A tryptophan in a loop is the most distinctive residue of this site on a Zn-ribbon domain-containing OB-fold protein from Paraburkholderia.

Target sequence: MENILPSRHVDPVGRDTRNQLVLRGAVCCVCRCQVFPFSNVCPSCMGEQMSVEEFPRTGTLYSFTVMHVGPSEWRKPFAVGYVDLTNGVRVFAHLEGSRPLKIGATVELTDDVVPVGADQGVRPLFAFRSVGS

Starting minibinder, 79 residues: GEKVRVPLPGEPDQEVEVTILKDKVEGNIRTVKLELYTEVGEKLIYDVQGENQDADPDKETVFLYKNGEFVPIEIPKQN

Every structure here is computed, and the effect of each change is inferred from those predictions rather than measured. Each candidate alters the binder and is compared with the reference, the best design so far. The first reference is the starting sequence, which has no reliably modelled placement on the target.

The first candidate makes D54→I in a binder loop, where no contacts can be assigned. This is predicted to leave a poorer binder than the reference. The placement remains uncertain, so contacts offer no explanation.

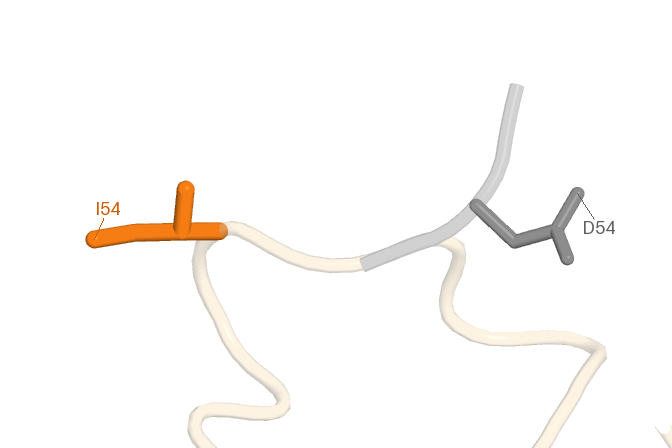
D54→I, with old side chains gray, new ones orange and target residues blue, though none is near enough to draw here. Only one of the repeated predictions is pictured each time, with dashes for its possible hydrogen bonds; only those that persist from model to model count as bonds in the text.

V48→K puts a charge on the binder's fourth strand, again without known contacts. With it in place, the modelled binder underperforms the reference and still finds no dependable position.

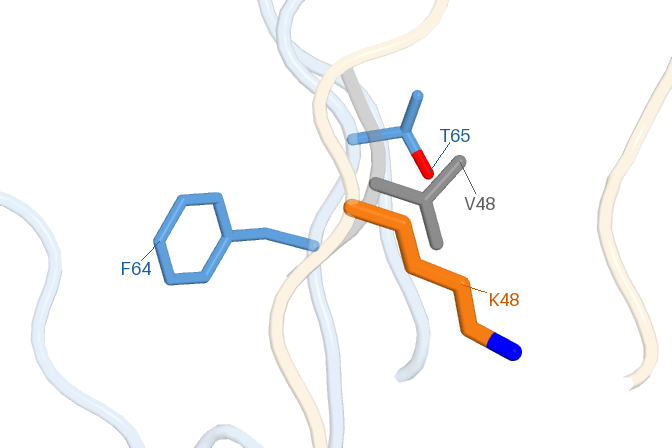
V48→K with target F64 and T65.

Q49→N, D54→N and T61→Y alter the fourth strand, the following loop and the fifth strand, none with an established partner. Predicted affinity falls. The complex stays unresolved, and the cause is unclear.

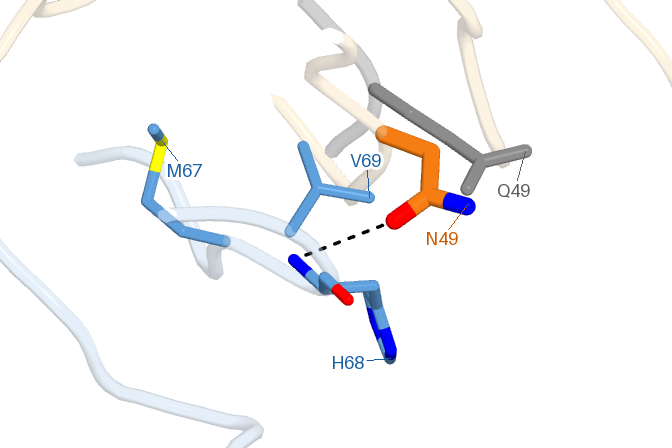
Q49→N with target M67, H68 and V69.

D47→P, V48→A and Q49→E rewrite consecutive residues of the still unplaced fourth strand. The result is predicted to be a better binder, and it becomes the reference. A defined pose appears: binder E49 lies against target H68, with a hydrogen bond involving backbone, while P47 grazes target V69 and A48 has no lasting contact. The new stretch may fit the target's edge better, but no single change can be credited.

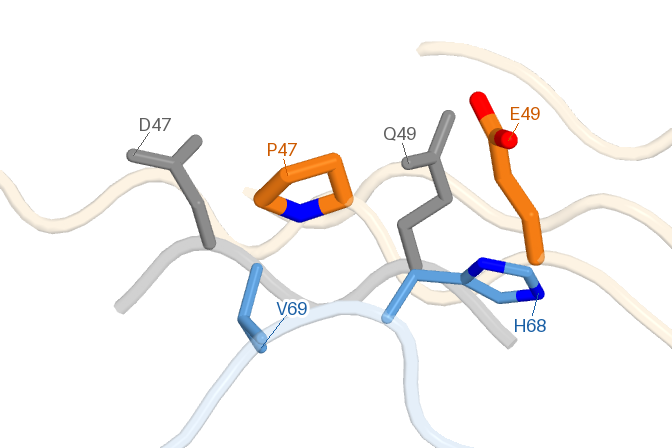
Q49→E and D47→P with target H68 and V69.

Next come Y65→L, F70→M and P72→V. Binder Y65 rests on target G70 and P71, binder F70 on target W74, F78 and F92, and binder P72 on target Y82. The modelled binder underperforms the reference by a wide margin and loses its defined pose. All the replacements are hydrophobic, which suggests that this surface needs ring shapes as well as nonpolar contact.

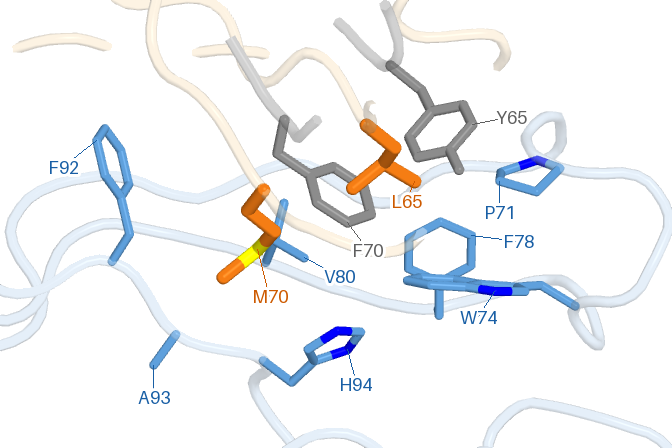
F70→M and Y65→L with target P71, W74, F78, V80, F92, A93 and H94.

V40→E, E60→N and K66→I replace binder residues that have no persistent target contact. Predicted affinity rises, and all are kept. The new residues also stay off the target. Elsewhere, binder T61 gains target Y82, while binder E49 and N52 lose their packing against target H68 and T65, respectively. These shifts do not clearly explain the gain.

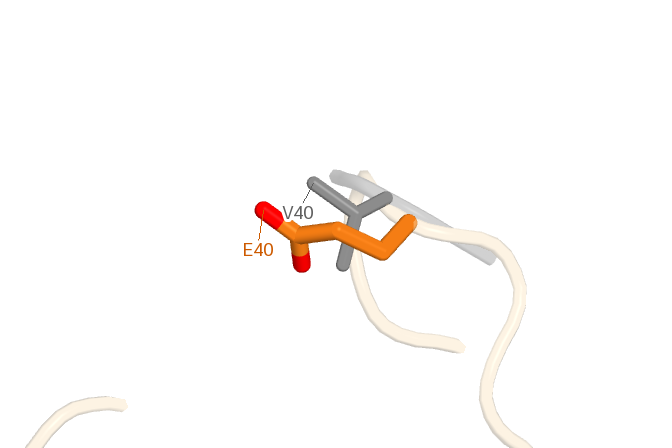
V40→E, with no target residue near enough to draw.

E51→Q, T61→S and F63→W follow. Binder E51 lies against target F64 and I103 and hydrogen-bonds to the I103 backbone, and binder T61 touches target Y82. Binder F63 covers target T65, V80, G81, Y82 and F92, with a backbone hydrogen bond to T65. The changes are predicted to give a poorer binder than the reference. Q51 keeps its contacts and adds target K102, but S61 only brushes target T65, W63 trades target G81 for M67, and binder A55 leaves target Y62. The bulkier ring and smaller serine may fit less closely.

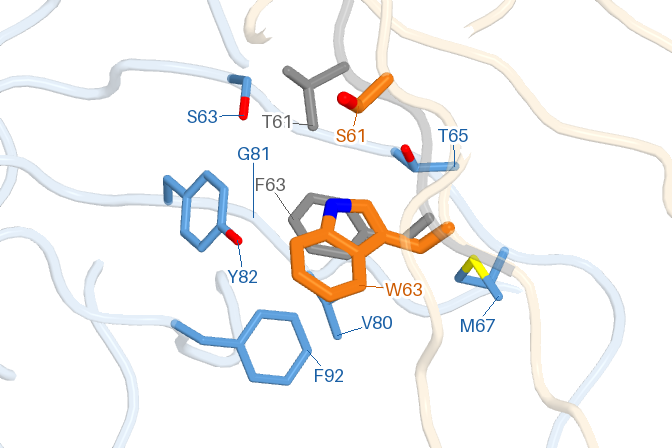
F63→W and T61→S with target S63, T65, M67, V80, G81, Y82 and F92.

Another candidate combines Y46→L, E49→D and D54→E. Binder Y46 leans on target V69, E49 sits against target V66 and pairs backbones with it, and D54 skims target Y62 and I103. The modelled binder underperforms the reference. In a shifted pose, L46 loses steady contact, D49 moves to target V69, and E54 skims target F64 and I103. Losing the backbone pairing plausibly loosens the strand edge.

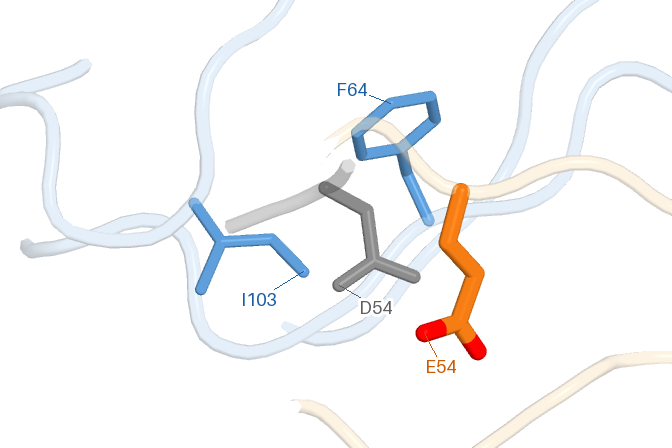
D54→E with target F64 and I103.

I45→V, Q53→R and Y65→H replace light contacts with target V69 and I103, respectively, and the tyrosine over target G70 and P71. Predicted affinity falls sharply, and no reliable pose remains. As with leucine earlier, histidine may cover the proline less well than tyrosine does, though neither is tested alone.

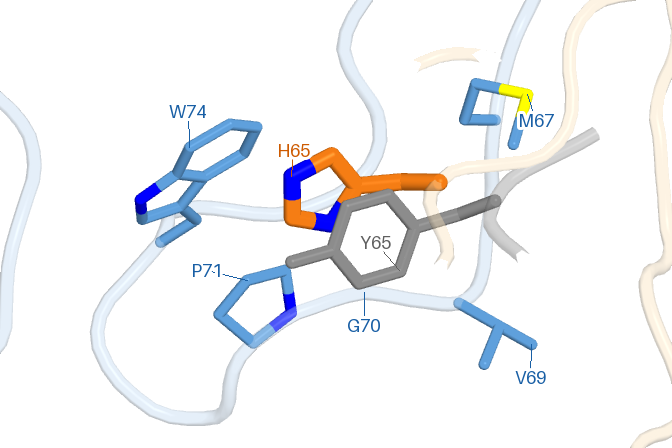
Y65→H with target M67, V69, G70, P71 and W74.

E49→P, E51→K and F63→L alter the binder residues that pair with target V66, bond to the target I103 backbone and cover the patch around target Y82. They are predicted to leave a much poorer binder, with no settled placement. Each could contribute: proline lacks the backbone NH used in strand pairing, lysine reverses a charge near target K102, and leucine removes a flat ring.

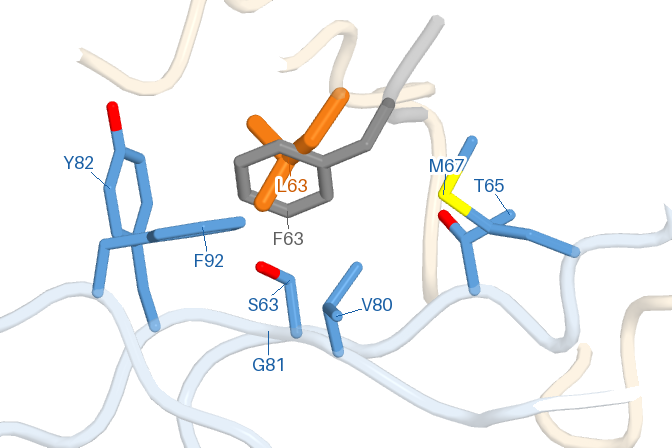
F63→L with target S63, T65, M67, V80, G81, Y82 and F92.

T61→V swaps a hydroxyl for a methyl where the binder meets target Y82. With it in place, the modelled binder underperforms the reference. Valine still reaches Y82, but the pose shifts: binder K59 gains target Y62 as binder A55 loses it, and binder F70 gains target V80. Both this and the serine variant lose that A55 contact, so threonine's combination of branching and polarity may help position the loop.

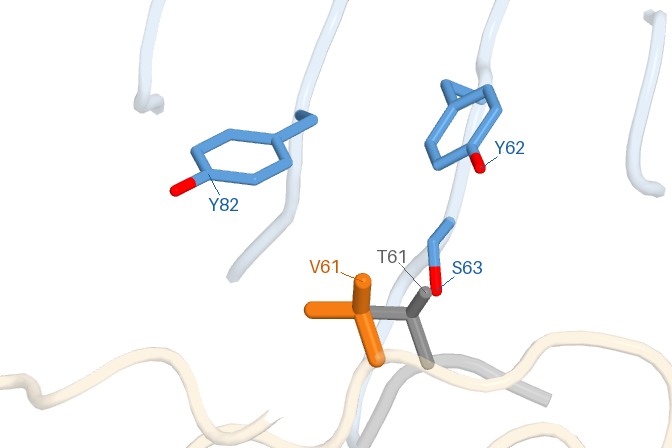
T61→V with target Y62, S63 and Y82.

E2→K, L36→R and G50→K add positive charge. Only binder G50 approaches the target, grazing F64. Predicted affinity rises, making this the reference. K50 lightly meets target S63, F64 and T65, while K2 and R36 make no regular contact. Binder E49 gains packing and a hydrogen bond with target H68, and binder D54 bonds to target S63, although binder T61 leaves target Y82. The added polar contacts may account for the gain.

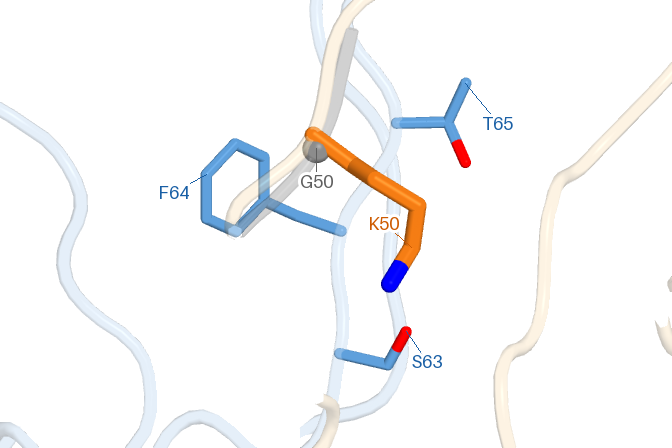
G50→K with target S63, F64 and T65.

K50→S, L64→T and F70→I come next. Binder K50 has those light contacts, L64 skims target M67, and F70 nestles among target M67, P71, W74, F78, V80 and F92. The changes are predicted to yield a far poorer binder than the reference. S50 and T64 remain peripheral, and I70 no longer reaches target M67 or P71. The hydrogen bonds from binder E51 and D54 also disappear. Isoleucine probably underfills the hydrophobic patch, though the other changes may share the cost.

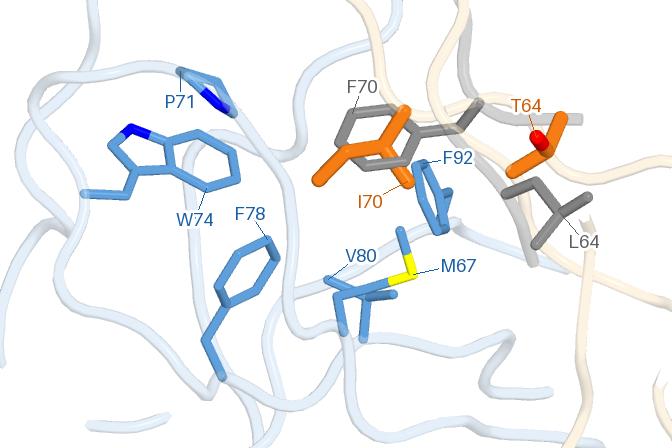
F70→I and L64→T with target M67, P71, W74, F78, V80 and F92.

K22→E reverses a charge on the binder's second strand, which has no sustained target contact at this position. The modelled binder outperforms the reference and replaces it. E22 also stays clear of the target, so contacts do not explain the improvement.

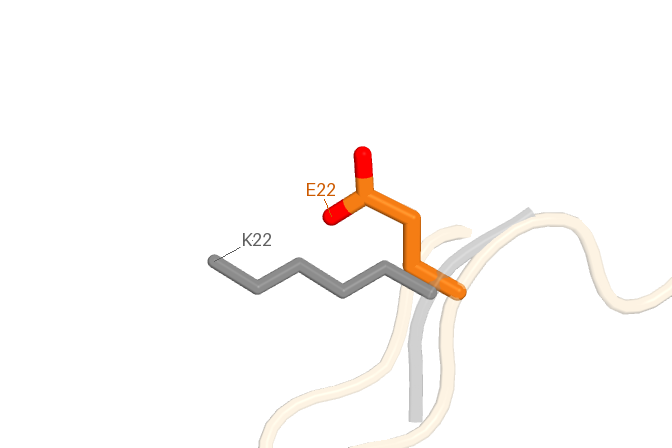
K22→E, with no target residue near enough to draw.

D54→T, F63→Y and L64→A follow. Binder D54 lies against target Y62 and S63 and bonds to S63, F63 covers the patch around target Y82, and L64 skims target M67. Predicted affinity falls steeply. T54 loses the hydrogen bond, Y63 gains one to target Y82 but stops packing against T65, and A64 still skims M67. The pose slides, with binder E51 replacing E49 opposite target V66. The new hydroxyl may favor a less suitable strand alignment, but its effect is not isolated.

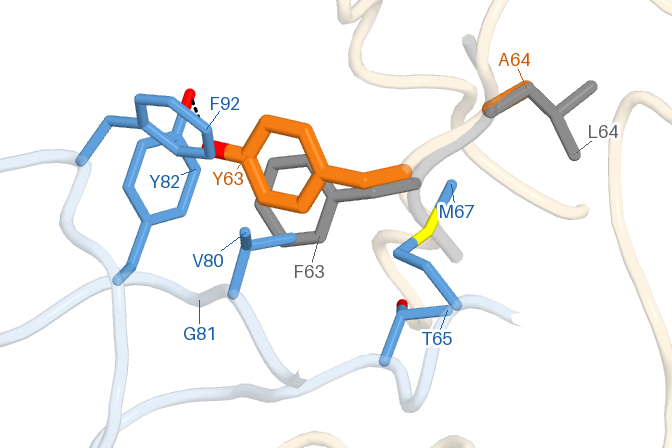
F63→Y and L64→A with target T65, M67, V80, G81, Y82 and F92.

Y46→K, K50→L and F70→M replace the binder's contact with target V69, its light touch on target S63 and F64, and its ring beside target W74. They are predicted to leave a much poorer binder than the reference. K46 loses steady contact, L50 settles on target T65, and M70 moves to target F92, A93 and H94. The strand pairing slips again, consistent with the aromatic residues helping to hold the alignment.

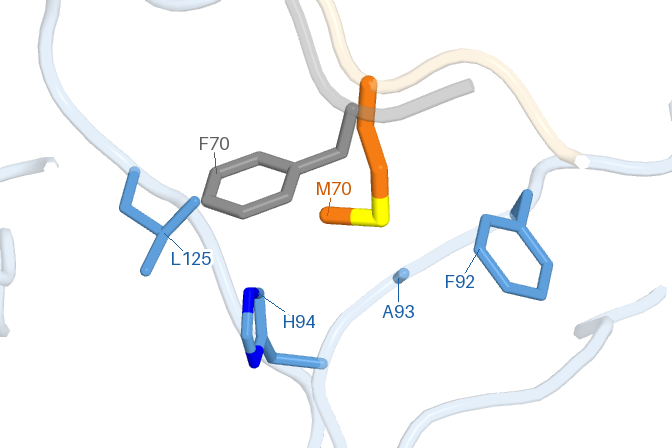
F70→M with target F92, A93, H94 and L125.

The best design overall is the K22→E candidate, which is predicted to bind far better than the start and has a confidently modelled interface. It carries E2→K, K22→E, L36→R, V40→E, D47→P, V48→A, Q49→E, G50→K, E60→N and K66→I.

Final sequence: GKKVRVPLPGEPDQEVEVTILEDKVEGNIRTVKLERYTEEGEKLIYPAEKENQDADPDKNTVFLYINGEFVPIEIPKQN

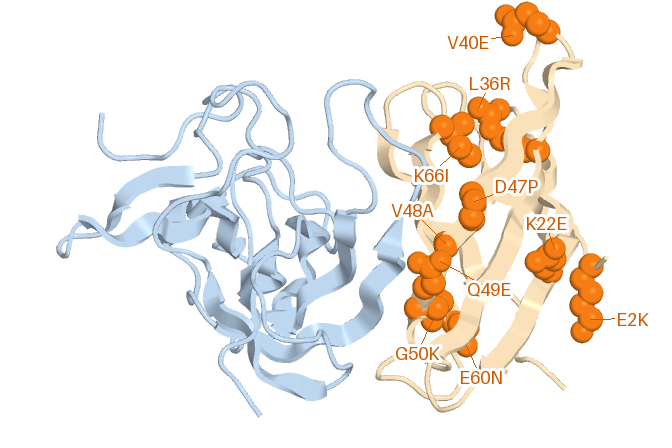
The final complex, with the target pale blue, the binder pale orange and side chains that differ from the start as orange spheres.

The predictions favor a binder that pairs with the target's strand edge and covers the neighboring hydrophobic surface with rings. They favor phenylalanine at binder 70, against target W74, F78 and F92, and at binder 63, over target V80, G81 and Y82. Binder Y65 covers target G70 and P71, while binder Y46, P47 and P72 meet target V69, H68 and Y82, respectively.

The polar side of the predicted interface favors acidic residues. Binder E49 pairs with the target V66 backbone and bonds to H68, binder E51 bonds to the target I103 backbone, and binder D54 bonds to target S63, beside the backbone pairing of binder A55 with target Y62.

The models disfavor valine at binder 61, and combinations that replace the aromatic rings with aliphatic chains, enlarge F63 or disturb the strand pairing. Most of that evidence comes from grouped changes, so it supports the arrangement as a whole more firmly than any single residue.